# Fitting a nanobody to an SDR family oxidoreductase

The nanobody covers a surface of helix, strand and loop on its target, an SDR family NAD(P)-dependent oxidoreductase from Alphaproteobacteria. All structures and binding outcomes here are computed, and none comes from an experiment.

Target sequence, possibly a single domain: MRGTHPLHYAALSARVGSISDNQLGGWYAYRASKAALNQLMRTLSIELARANPAACVASLHPGTVDTNLSRPFQANVPEQKLFSASYSASCLWQVLDGLDAQMTGGFFAYDGSPIPF

Starting nanobody: QVQLAESGGGLVQPGGSLRLSCSASGGSHIFHIMGWYRQAPGKQRELVASIYGYILGTTNYADSVKGRFTISRDNVEKRVYLEMNNLKPEDTAVYYCNAKFGYREYWGQGTQVTVSS

Numbering runs sequentially along each chain, without an antibody scheme. Each design mutates the baseline, the best nanobody so far.

## CDR1 and CDR3 beside the target's helix

What happens with phenylalanine in place of Ile30 and methionine in place of Phe101?

Result: Predicted binding is reduced. In the baseline, CDR1's Ile30 rests against target Gln94, Val95 and Asp111, while CDR3's Phe101 lies among target Val95, Gly98, Leu99, Met103 and Gly112. The mutant cannot be placed reliably, and neither mutation can be singled out.

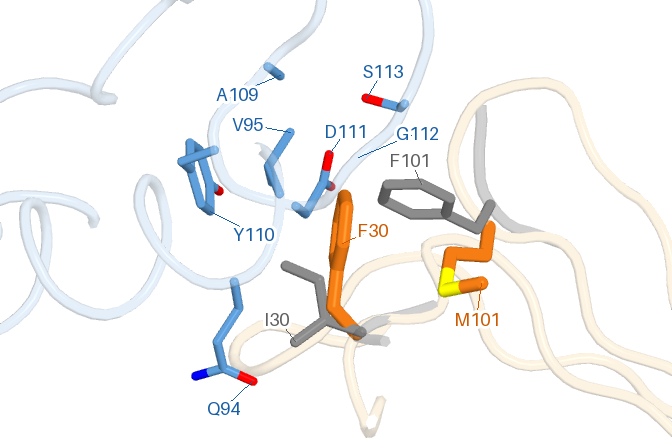
Binder Phe30 and Met101 are overlaid on the baseline pose near target Gln94, Val95 and Asp111, with old side chains gray, new ones orange and target residues blue. The close-ups each come from a single predicted structure, whose polar contacts are dashed; only those that persist from model to model count as bonds in the text.

How does valine in place of Phe101 fare?

Result: Computed binding goes down. Valine is probably too short to span the ring's largely nonpolar patch, though there is no dependable pose to confirm this.

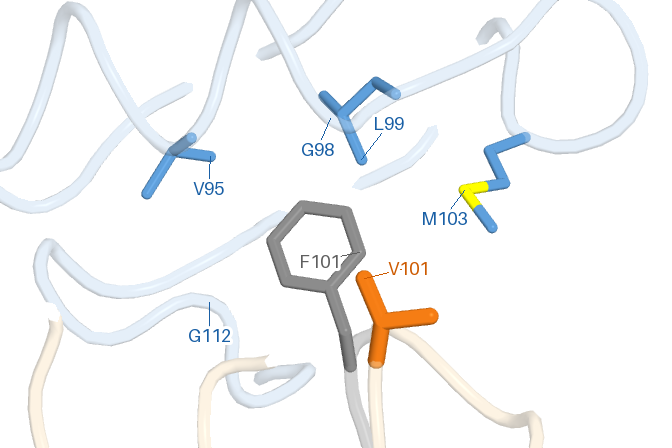
Valine replaces binder Phe101 near target Val95, Leu99 and Met103.

What about glutamate in place of Lys100, also in CDR3?

Result: The charge reversal is predicted to be damaging. Lys100 has no lasting target contact and the mutant's placement is uncertain, so contacts offer no explanation.

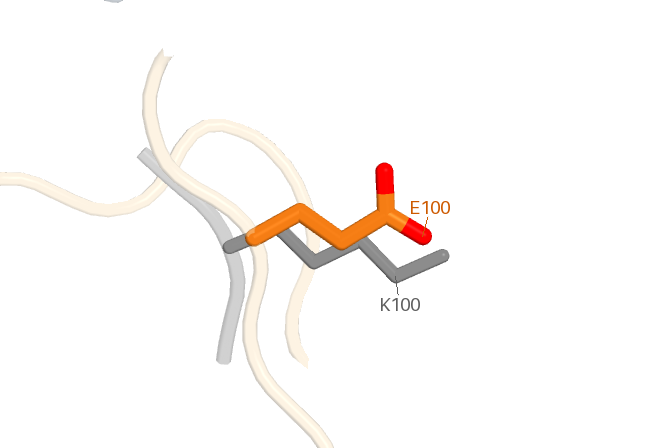
Glutamate replaces binder Lys100, with no target residue close enough to draw.

What does methionine in place of Phe101 do alone?

Result: Predicted binding is reduced, even with binder Ile30 intact. No reliable pose emerges. Methionine is hydrophobic, but its flexible chain may be a poor substitute for a flat ring.

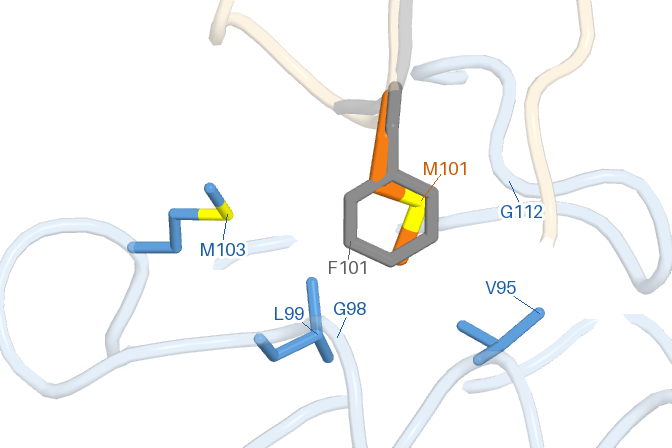
Methionine replaces binder Phe101 near target Val95, Gly98 and Met103.

How does tyrosine in place of Phe31 compare?

Result: Predicted binding is essentially unchanged, and the baseline stays. Either ring only grazes target Asp111 from CDR1, so the added hydroxyl seems to have little to do.

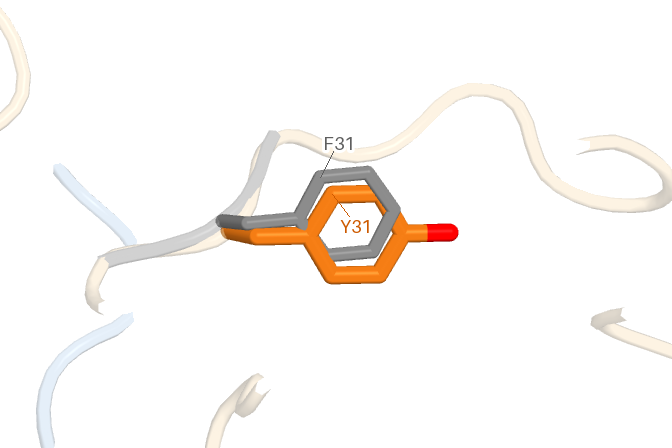
Tyrosine replaces binder Phe31, with no target residue near enough to show.

## The target's Asp111 loop and its neighbors

What follows from arginine in place of Tyr52 and methionine in place of Tyr103?

Result: The pair is predicted to be tolerated, but is not kept. In CDR2, Tyr52 brushes target Ser113, whereas arginine forms a salt bridge with target Asp111. In CDR3, Tyr103 covers target Met103, Phe108 and Pro114, while methionine reaches only the proline. A gain and a loss may cancel.

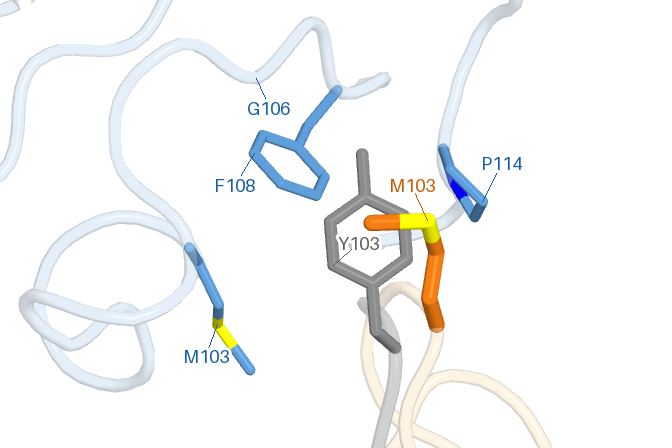
Methionine replaces binder Tyr103 beside target Met103, Phe108 and Pro114.

What about threonine in place of both Ile30 and Phe101?

Result: This design is inferior by the score. It has no trustworthy pose. Small polar side chains plausibly suit target Val95 less than the hydrophobic originals, but their separate effects are unknown.

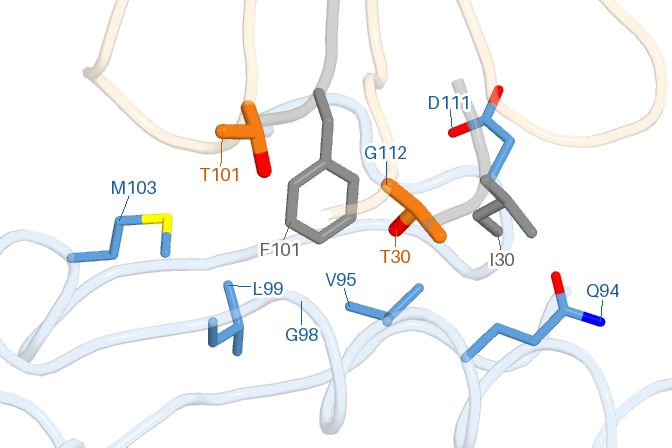
Threonines replace binder Ile30 and Phe101 near target Gln94, Val95 and Gly98.

What is the effect of alanine in place of Tyr52?

Result: Predicted binding is improved, and Ala52 enters the baseline. The glancing contact with target Ser113 disappears, and alanine makes no steady one of its own. Removing bulk may help the loop settle, but the contacts do not explain the gain.

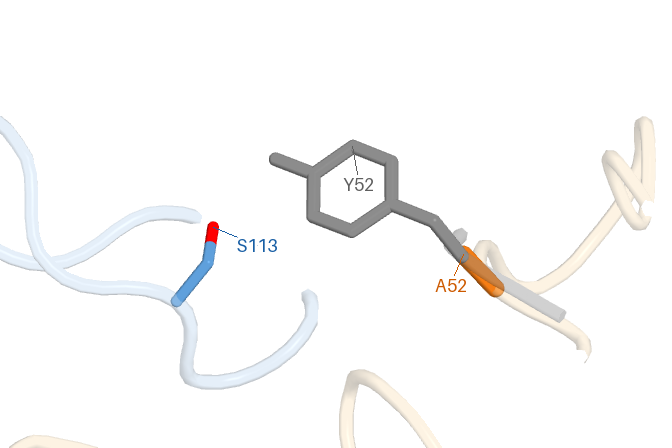
Alanine replaces binder Tyr52 near target Ser113.

## CDR1 and CDR2 along helix and loop

How does threonine in place of His29 fare?

Result: Computed binding stays about level, so His29 remains. This CDR1 histidine leans on target Gly98, and threonine lets that contact go, suggesting it contributes little.

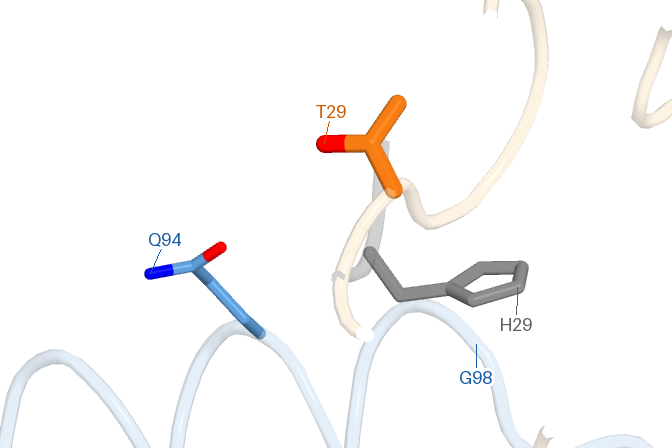
Threonine replaces binder His29 near target Gln94 and Gly98.

What does tyrosine in place of His32 do?

Result: Computed binding goes up, and Tyr32 is carried forward. The CDR1 histidine lies against target Asp111, Gly112 and Ser113. Tyrosine keeps these and reaches target Pro114, probably helping because aromatic rings stack well against proline.

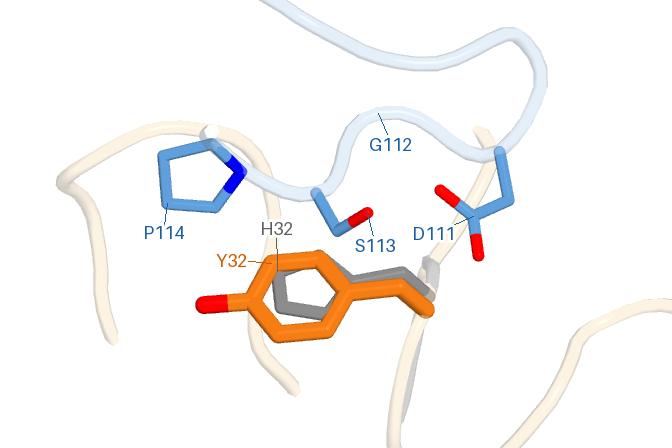
Tyrosine replaces binder His32 along target Asp111, Gly112, Ser113 and Pro114.

What happens with lysine in place of Ile55, in CDR2?

Result: The mutation is predicted to be advantageous and joins the baseline. Isoleucine touches target Phe83 and Tyr87, whereas lysine keeps only Tyr87, and binder Ile30 loses target Gln94. Lysine can lay its hydrocarbon stem on a ring while leaving its charge in water, but these contacts do not account for the improvement.

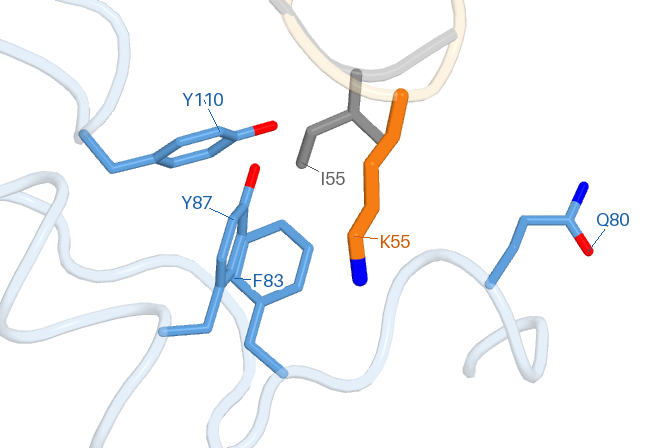
Lysine replaces binder Ile55 near target Phe83 and Tyr87.

## CDR3 and CDR2 around target Gly98 and Tyr110

How does tyrosine in place of Phe101 compare?

Result: Predicted binding is sharply reduced. Tyrosine hydrogen-bonds to the backbone of target Gln94 and Val95 and still meets Gly98 and Gly112, but loses the packing against Val95, Leu99 and Met103. The new bonds apparently cannot repay that loss.

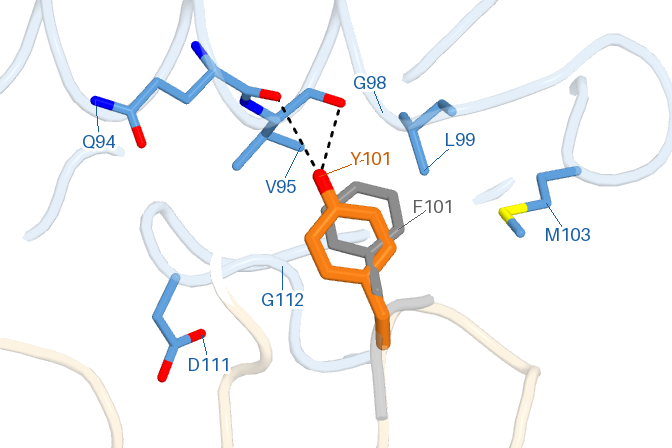
Tyrosine replaces binder Phe101 among target Gln94, Val95, Leu99 and Met103.

What about arginine in place of Ala52 with leucine in place of Tyr54?

Result: The design is superior by the score, and both CDR2 mutations are kept. Tyr54 contacts target Cys91, while leucine settles against target Tyr110 and Asp111, and binder Ile30 regains target Gln94. Neither alanine nor arginine steadily touches the target. Leucine's packing may help, but its effect is not isolated.

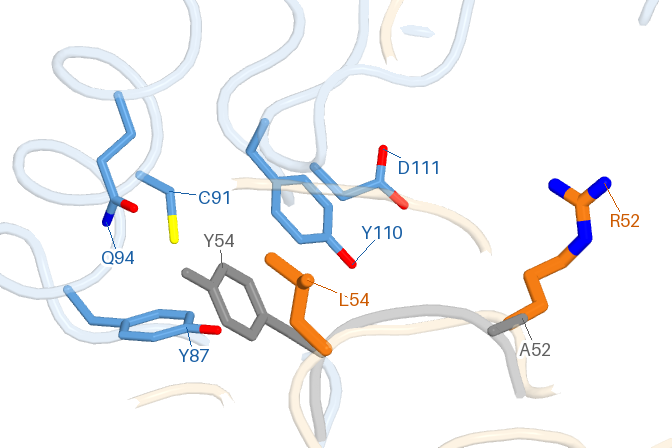
Arginine and leucine replace binder Ala52 and Tyr54, shown with target Cys91, Tyr110 and Asp111.

What follows from tyrosine in place of Phe101 and phenylalanine in place of Tyr103?

Result: Computed binding goes down steeply. Binder Tyr101 hydrogen-bonds to the backbone of target Val95 but loses Leu99. Binder Phe103 retains target Phe108 and Pro114 but loses target Met103. Either loss of nonpolar contact could contribute.

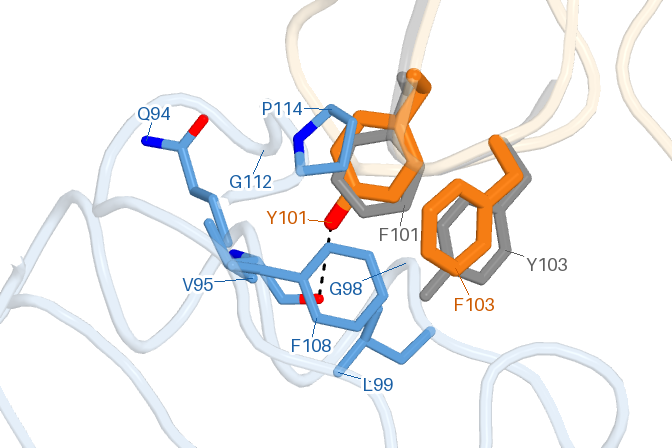
Tyrosine and phenylalanine replace binder Phe101 and Tyr103 near target Val95, Phe108 and Pro114.

What does tyrosine in place of Phe101 do alone on this baseline?

Result: It is predicted to be severely damaging, even with binder Tyr103 intact. The bond to target Val95's backbone recurs, packing against target Val95 and Met103 goes, and binder Ile30 loses target Asp111. Accommodating the hydroxyl seems to unseat the ring.

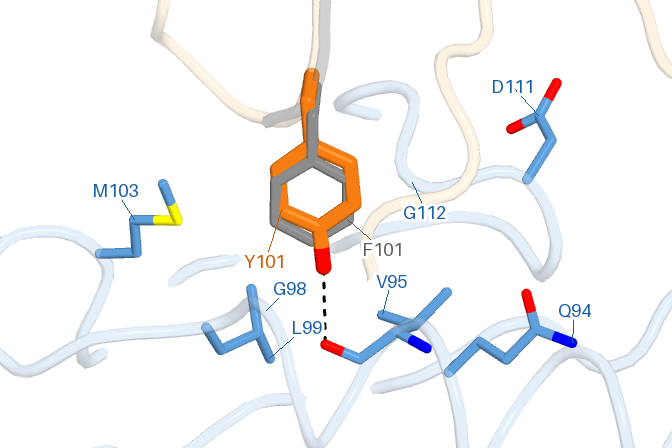
Tyrosine replaces binder Phe101 near target Val95, Met103 and Asp111.

How does leucine in place of Phe101 fare?

Result: Predicted binding is greatly reduced. Leucine keeps target Gly98 and Gly112 but misses Val95, Leu99 and Met103. A new backbone hydrogen bond between binder Tyr32 and target Asp111 does not compensate. Hydrophobicity without the ring's reach appears insufficient.

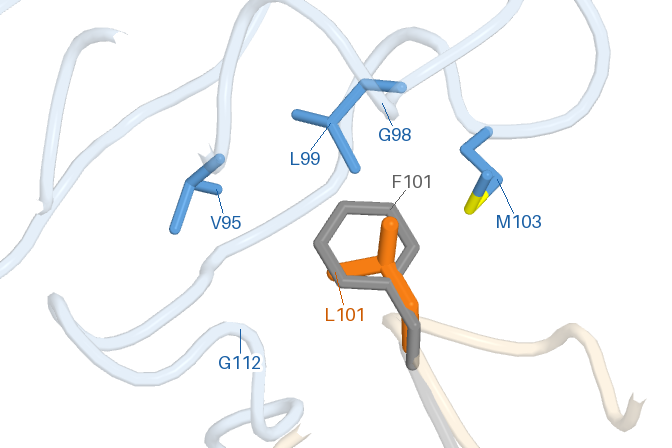
Leucine replaces binder Phe101 among target Val95, Gly98, Leu99 and Gly112.

What happens with threonine in place of Ile30 and isoleucine in place of Phe101?

Result: This design is far inferior by the score. Thr30 gives up target Gln94 and Asp111 and merely skims Gly98, while Ile101 retains only target Gly98 and Met103. Elsewhere, binder Arg52 gains a salt bridge to target Asp111, and binder Leu54 trades target Tyr110 for Gln94 and Val95. Binder Tyr32 and Leu56 lose target Asp111 and Gln80, respectively. The smaller side chains may together shift the whole interface.

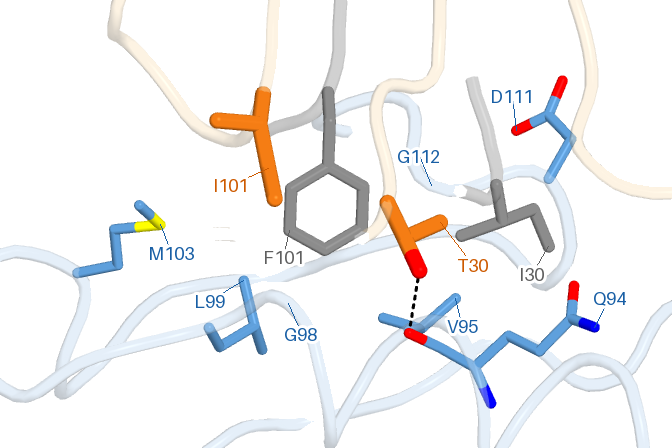
Threonine and isoleucine replace binder Ile30 and Phe101 near target Gln94, Gly98 and Met103.

## The whole interface

The best design overall: QVQLAESGGGLVQPGGSLRLSCSASGGSHIFYIMGWYRQAPGKQRELVASIRGLKLGTTNYADSVKGRFTISRDNVEKRVYLEMNNLKPEDTAVYYCNAKFGYREYWGQGTQVTVSS

It differs from the start by Tyr32, Arg52, Leu54 and Lys55. Its predicted binding is greatly improved, and the modelled interface carries moderate confidence.

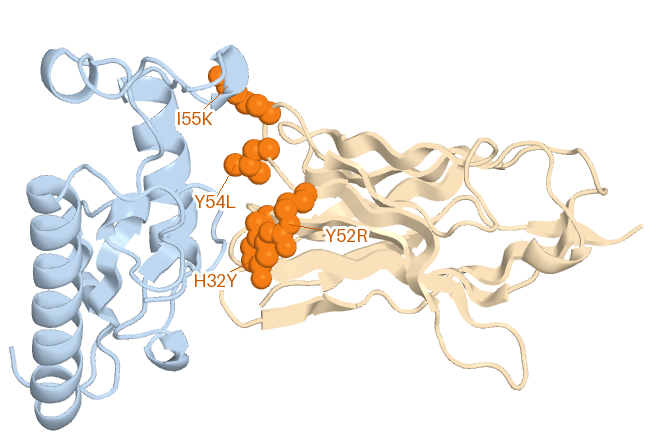
The final complex shows the target in pale blue, the binder in pale orange and side chains changed from the start as orange spheres.

The predictions favor phenylalanine at binder position 101, spanning target Val95, Gly98, Leu99, Met103 and Gly112. The neighboring CDR3 residues support it: Gly102 makes a backbone hydrogen bond with target Gly112, and Tyr103 covers target Met103, Phe108 and Pro114. Binder Arg104, never varied, forms a salt bridge with target Asp100 and a hydrogen bond with target Gln102.

Around this core, they favor tyrosine at binder position 32 reaching target Pro114, and lysine at 55, which in the final model touches both target Phe83 and Tyr87. Binder Leu54, against target Tyr110 and Asp111, is favored together with Arg52. Binder Ile30 stays against target Gln94 and Asp111, though it is never tested alone, and positions 29 and 31 tolerate the mutations tried.

The predictions argue against reversing the charge of binder Lys100 and, above all, against a smaller, more flexible or hydroxyl-bearing replacement for Phe101, even one that adds hydrogen bonds.